Engineer: The target is a SAM-dependent methyltransferase: MTVTNPVGAAPSEVPGAARQRVRLTPRLRAVLAAVPAADSVADIGAGGGQVALALRERGLEVIATELTEAGHALLPPELDRRCGDGLQGLVPGEVEGAVLAGLGGHSIIRILTRSPAVVASLAWLVLQPQQHSEALEQWLSDANYRVEQRSGVMERGRSYTVLRARPPA
The starting design is a 71-residue minibinder: MDIDDIIEYLSDGDPDSEEYRRYLALAADYYRDYMAENGMTPEELLAYARDNYDDYSNRPLYAVVDFIRAQ

Structure prediction before any mutation:
Amino acid sequence: MTVTNPVGAAPSEVPGAARQRVRLTPRLRAVLAAVPAADSVADIGAGGGQVALALRERGLEVIATELTEAGHALLPPELDRRCGDGLQGLVPGEVEGAVLAGLGGHSIIRILTRSPAVVASLAWLVLQPQQHSEALEQWLSDANYRVEQRSGVMERGRSYTVLRARPPA
Amino acid sequence: MDIDDIIEYLSDGDPDSEEYRRYLALAADYYRDYMAENGMTPEELLAYARDNYDDYSNRPLYAVVDFIRAQ
């Protein structure tokens, strides 16, 4: 199938506002709502940085990470921006909690298992798997995390799960 | 396999795996053709994705562009 040329037929953009794309989808709003009261957070795989910026506007200290140089270069410059795989760019204790959203469930598990010192220092996780949420929830159970909030959200005909999890007391 | 399936895989695959690299190569072929047909640079494609998709949906495209640039 031939892909339409979106550059040549650019849709009408709201002047000024379209550049930031501050409109949060139901899924992104659910992620933001799951972040507890806190002083600091890392947004892992922050994408365009909309969630990270919203958390910063709420008053949190935010670290935004991207795996790739292309993604890192596109993060808003006012954020503490890091290029690295998952949690590997963080120092243990640097943030209270982490957001891992828009990633597949196996990617989330892999990120968490590959950085045990950083993970051990986190007081909470907000997780939104794109798929394989059952595998992720099984992993959380096996690691003795307490899922204190679970919500479902529908976005463009697809159902997503947003979780807030805390390590055992 | 269409491009949507490839992109969905890339959101969950292990970046260190050979399978992930194969999916990146498939996506790169698709986006090279797309860019050529539309007279776009990789930078223009990234800017379009940043401006028109939500935060987390555009990340696999970032990996594809890095792959294209490295080849």
How does it sit?

Analyst: All structures and binding effects here are computed, not measured. The binder's loop around D12 lies against target G104 to S107 and R110. Its fourth helix sets Y56 and R59 between the target's glycine-rich loops at G45 and G102, while binder Y62 and D66 meet the stretch from target E66 to L74.

Engineer: What happens if the binder takes D12K, N38S and D66A?

Analyst: That is a large predicted loss. Binder D12 and D66 originally hydrogen-bond to target backbone, and N38 has no stable contact. Removing the aspartates may be responsible, but the mutant cannot be placed reliably.

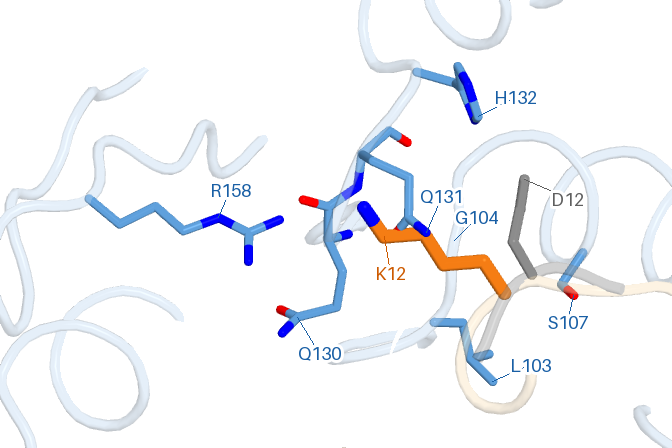
D12K overlaid on the earlier pose near target G104, S107 and H132, with the old side chain gray, the new orange and target residues blue. Throughout, dashed lines are the polar contacts of just the one model drawn; some don't hold up in repeat predictions, and the text doesn't count them.

Engineer: And L46I, Y62T and D66A?

Analyst: This mutant scores below the start. I46 still touches target L74, but the small T62 loses target G47, E66 and L74, and A66 gives up hydrogen bonds to the backbone of target E69 and A70. Either shortening could matter.

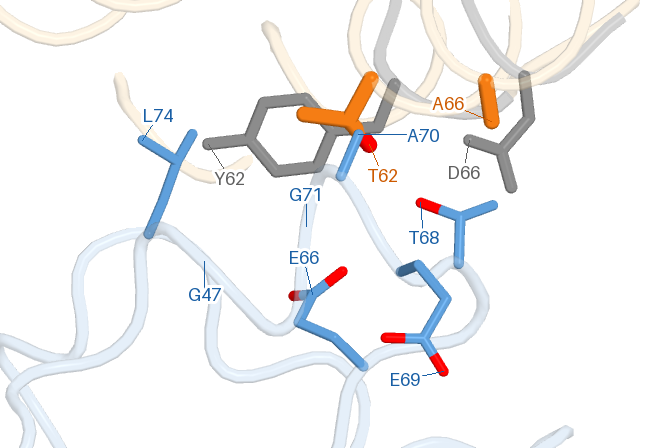
Y62T and D66A beside target E69, A70 and L74.

Engineer: What about Y53F?

Analyst: It is predicted to bind more tightly and becomes the current lead. The loop tyrosine only grazes target Q50, whereas phenylalanine packs against target N5 and P6 in a shifted pose. Dropping the hydroxyl may suit the nonpolar proline ring.

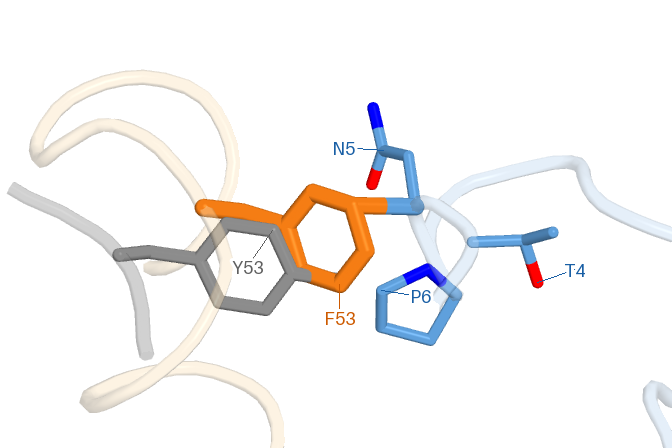
Y53F with target T4, N5 and P6.

Engineer: Keeping F53, what does D54V do?

Analyst: It scores below the current lead. D54 merely brushes target Q130, while V54 makes a backbone hydrogen bond to target R27. The cost may be indirect, as the pose moves and binder Y56 leaves target L103 and Q131.

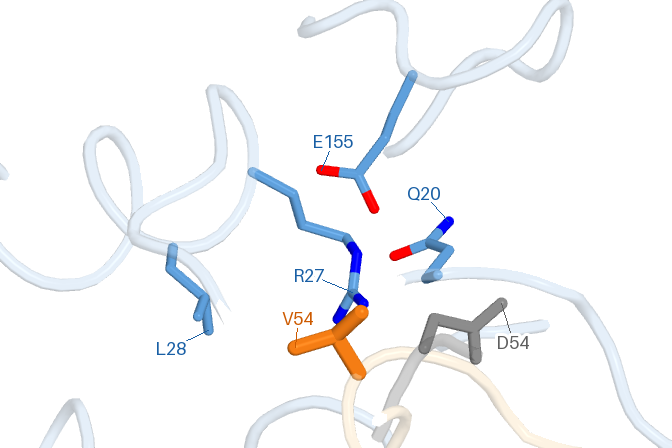
D54V near target R27 and L28, with the old binder overlaid on the new pose.

Engineer: And D55P, next door?

Analyst: A predicted loss. Proline trades a faint touch on target Q50 for packing against target G47, but binder Y48 loses target P6. A stiffer loop may seat the helices less well.

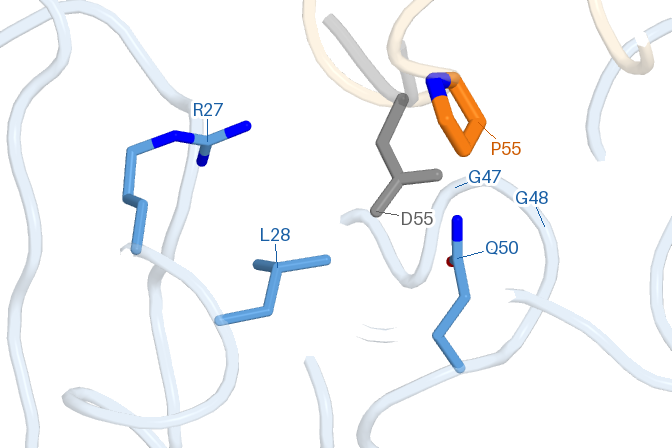
D55P beside target G47, G48 and Q50.

Engineer: How do I7L, Y48W and D51N fare?

Analyst: The mutant is expected to be a weaker binder. In the third helix, W48 keeps target P6 and swaps target V3 for V7 and P15, while N51 reaches target R19. Position 7 stays unengaged. These contacts don't explain the decline.

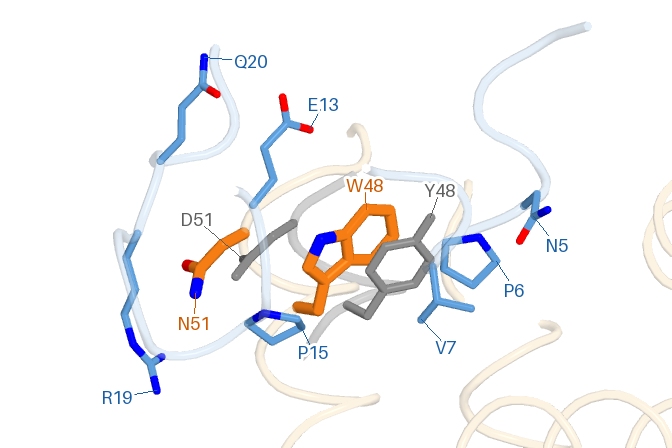
Y48W and D51N with target P6, V7, P15 and R19.

Engineer: What about D4M, D12S and S57T?

Analyst: Together they score far below the current lead. Positions 4 and 57 hardly meet the target, but D12 hydrogen-bonds to target H106, S107, R110 and H132, whereas S12 only skims S107. Losing that network is the likeliest cause, though it isn't isolated.

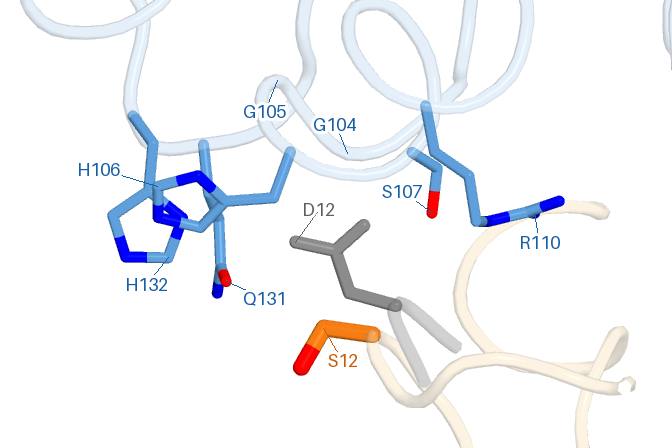
D12S with target H106, S107, R110 and H132.

Engineer: And E8D, D51E and N58L?

Analyst: A predicted gain, so all three join F53 in the current lead. None of these positions has a firm contact before or after, though E51 brushes target V14 and A17. Elsewhere, binder S11 gains a hydrogen bond to target Q131, and binder Y56 meets target L28. The benefit may be indirect, and no single mutation can be credited.

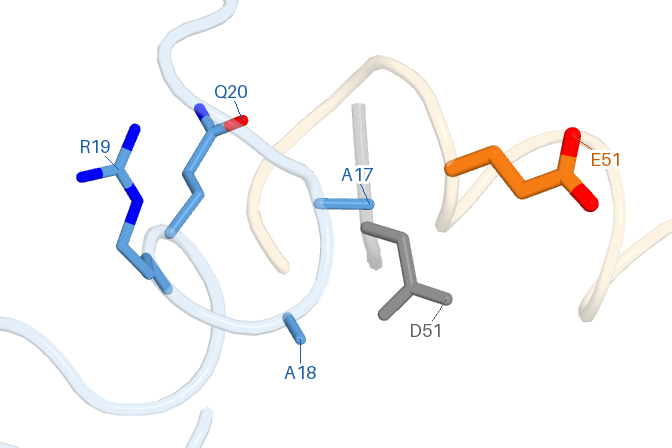
D51E near target A17 to Q20.

Engineer: On that design, what does D4E do?

Analyst: It is predicted to bind far more weakly. Neither first-helix acid holds a target contact. The pose shifts and binder Y31 and Y48 leave target P6, but why an extra methylene does this is unclear.

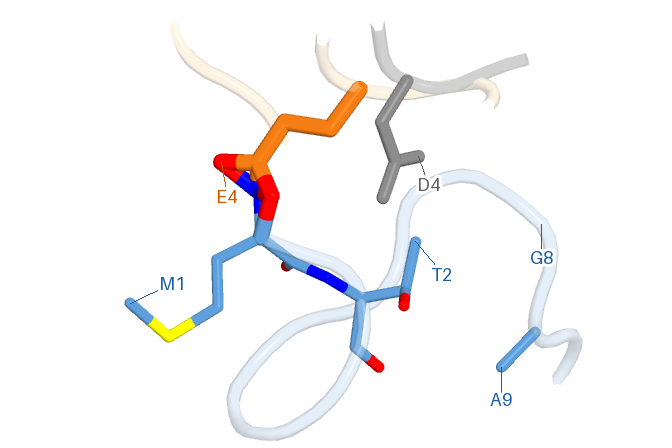
D4E with target M1, T2, G8 and A9.

Engineer: And I7S?

Analyst: It scores below the current lead. Neither residue engages the target, though binder Y31 loses target P6. Isoleucine may support the binder's own fold.

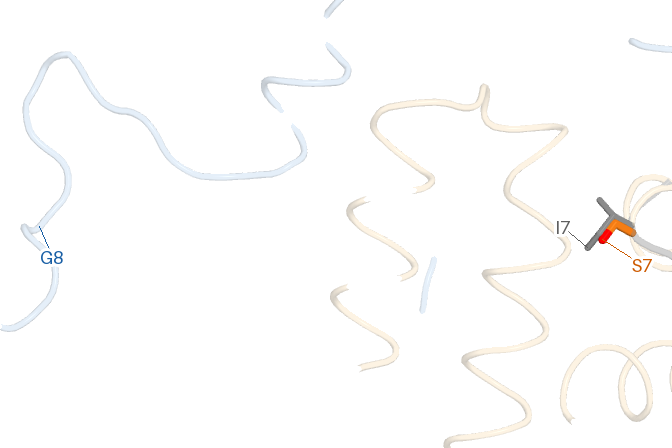
I7S near target G8.

Engineer: What comes of Y9A, S11N and D54V?

Analyst: A large predicted loss. Position 9 stays out of contact. N11 exchanges serine's hydrogen bond to target Q131 for bonds to the backbone of target G102 and G104. V54 cannot form the salt bridge that D54 now makes with target R27.

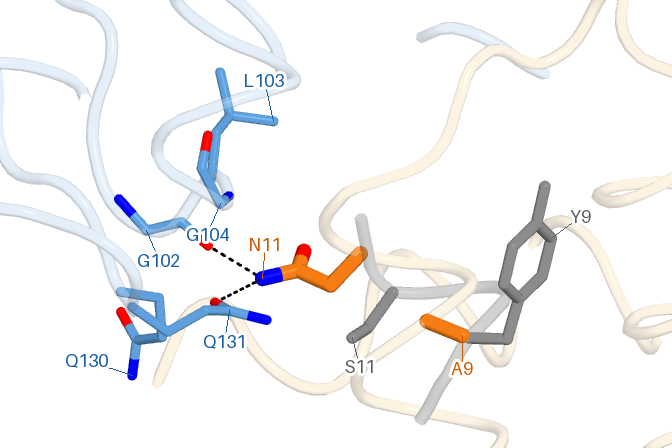
S11N and Y9A near target G102, G104 and Q131.

Engineer: What if S11N comes with D4E and R50L?

Analyst: That mutant is expected to be a weaker binder. N11 trades target Q131 for backbone bonds to target G104 and S107, and E4 grazes target T4. L50 removes a like-charge pairing with target R21, but also loses a backbone hydrogen bond to it.

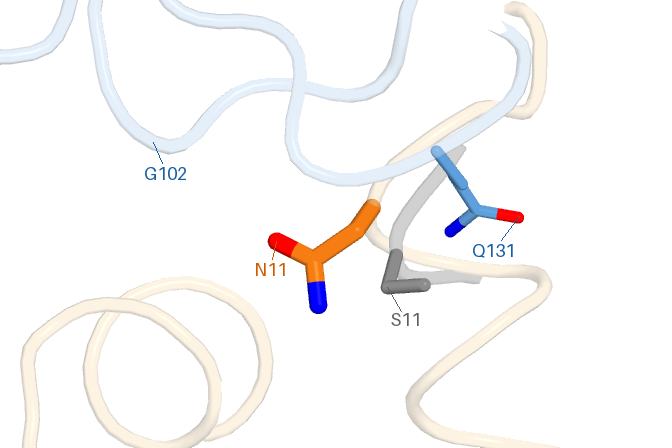
S11N with target G102 and Q131.

Engineer: And S11N alone?

Analyst: It scores far below the current lead. The same trade occurs, and binder D12 loses its bond to the side chain of target S107. The larger amide may displace the neighboring loop. S11N and D4E each cost more alone than together with R50L, so these effects don't simply add.

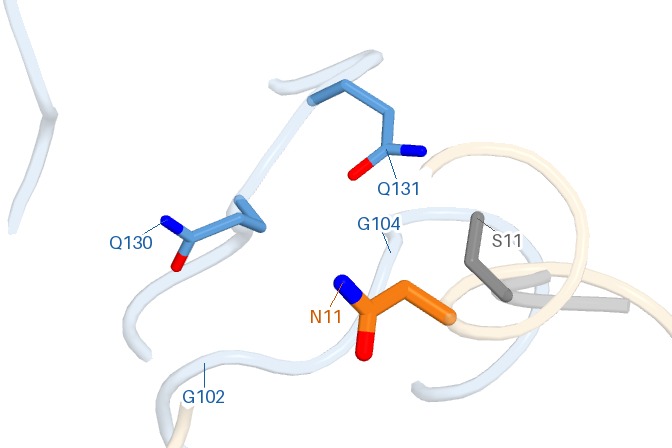
S11N beside target G102, G104 and Q131.

Engineer: How about Y48R, L58W and R59I?

Analyst: This mutant is predicted to bind much more weakly. R59 hydrogen-bonds to the backbone of target G45 and G102 and pairs with target E66, while nonpolar I59 only rests against G45. R48 loses target P6, and position 58 still has no partner. Either lost interaction could contribute.

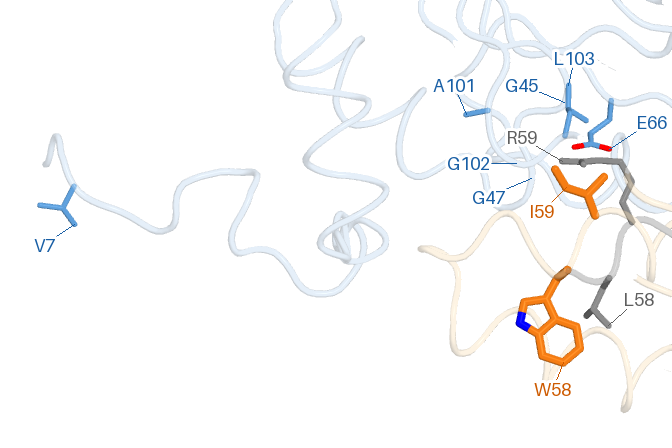
R59I and L58W with target G45, E66 and G102.

Engineer: What does D54V alone do to the current lead?

Analyst: Here it is a large predicted loss. The salt bridge to target R27 goes, and binder Y56 loses target A46 and G47. Valine also hurt when there was no bridge to break, so disturbing Y56 may be the common cause.

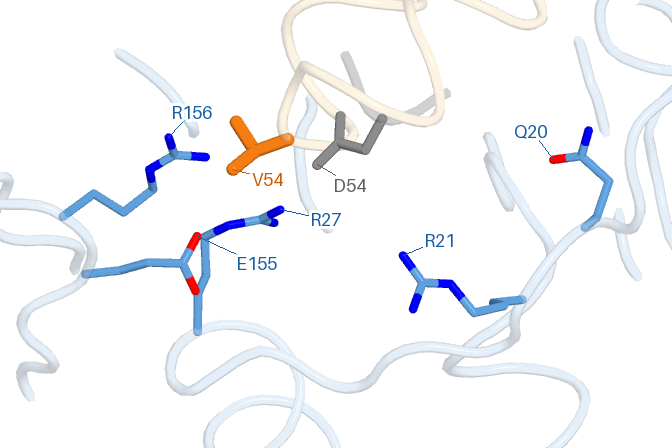
D54V near target R27, E155 and R156.

Engineer: And G13E, M40V and Y48L?

Analyst: The mutant scores far below the current lead. E13 loses glycine's backbone hydrogen bond to target R110, and L48 no longer reaches target P6. Position 40 has no lasting contact either way.

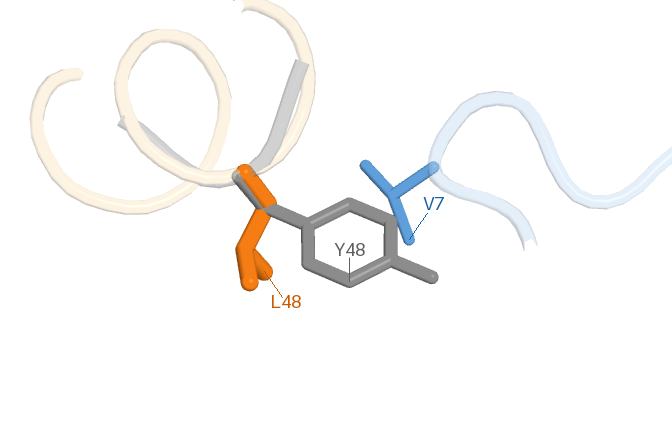
Y48L near target V7, with the old binder overlaid on the new pose.

Engineer: What about G13L by itself?

Analyst: It is expected to be a much weaker binder. Binder positions 12 and 13 both lose backbone bonds to target R110, and binder D16 loses its salt bridge to target R114. Since glutamate also loses the bond at 13, this loop probably needs glycine's small size or backbone freedom.

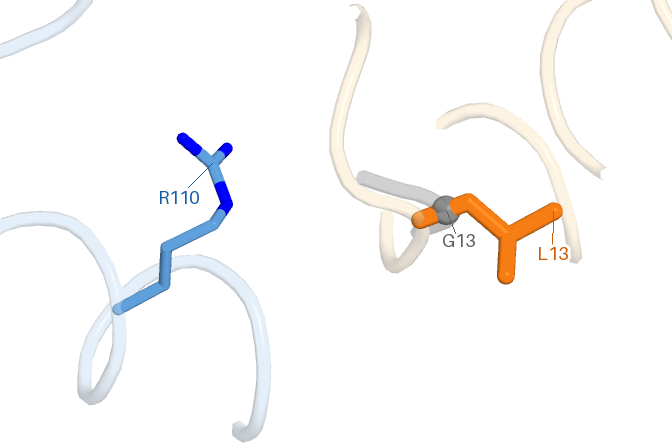
G13L beside target R110.

Engineer: And D14E, Y20W and M40A?

Analyst: They bring a large predicted loss. E14 keeps the salt bridge to target R114 and adds one to target R110, while positions 20 and 40 stay off the interface. The pose shifts, however, and binder Y56 loses target A46 and G47, which may outweigh the added bridge.

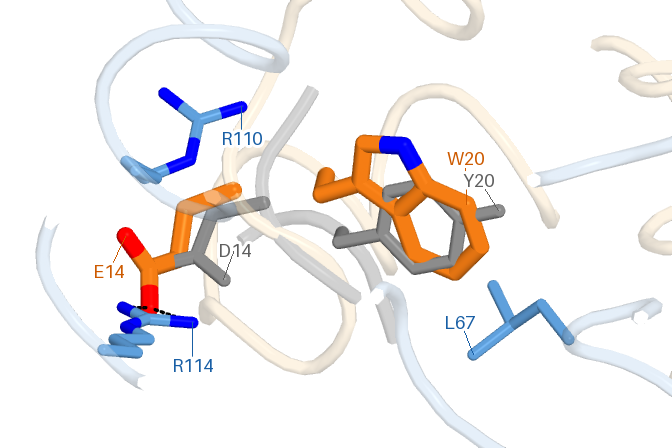
D14E and Y20W with target L67, R110 and R114.

Engineer: What do D12G, Y56W and A63K give?

Analyst: A mutant that scores far below the current lead. It has no dependable pose, so its contacts are unknown. Glycine removes the hydrogen-bonding carboxylate of D12, and tryptophan may crowd the space Y56 fills by target A46, A101 and G102. Binder A63 only grazes target T68 beforehand.

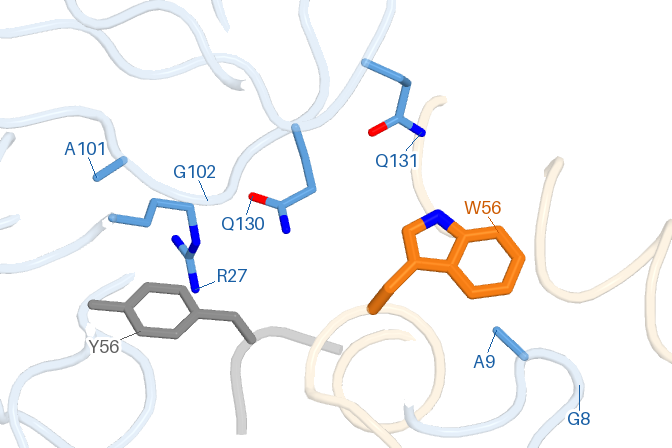
Y56W overlaid on the earlier pose near target A101, G102 and Q131.

Engineer: Which design is best overall?

Analyst: The one carrying E8D, D51E, Y53F and N58L, which scores far above the start and has a confidently predicted interface: MDIDDIIDYLSDGDPDSEEYRRYLALAADYYRDYMAENGMTPEELLAYARENFDDYSLRPLYAVVDFIRAQ

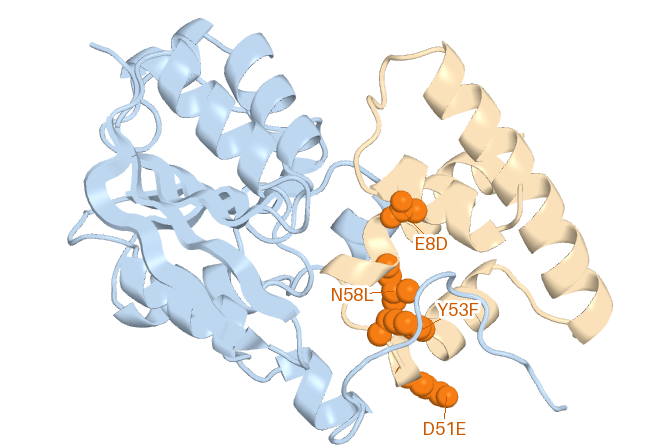
The final complex, with the target pale blue, the binder pale orange and side chains changed from the start as orange spheres.

Engineer: So what does this target want from a binder?

Analyst: The predictions favor a compact acidic loop: serine at 11 for target Q131, aspartate at 12 to accept hydrogen bonds from the backbone of target G105 to S107, glycine at 13, and aspartates at 14 and 16 facing target R114.

They also favor phenylalanine at 53 and aspartates at 54 and 55, opposite target R27 and R21. In the fourth helix, Y56 and R59 offer an aromatic ring and a long cation to the target's glycine-rich loops, while Y62 adds packing and D66 bonds to target backbone. Binder tyrosines, including Y48, cover target P6. Support for positions 12, 14, 16 and 48 and the fourth helix comes only from contacts or combined mutations.

The single mutations to avoid are asparagine at 11, leucine at 13, valine at 54 and proline at 55, along with glutamate at 4 and serine at 7, which bring predicted losses even without a steady hold on the target.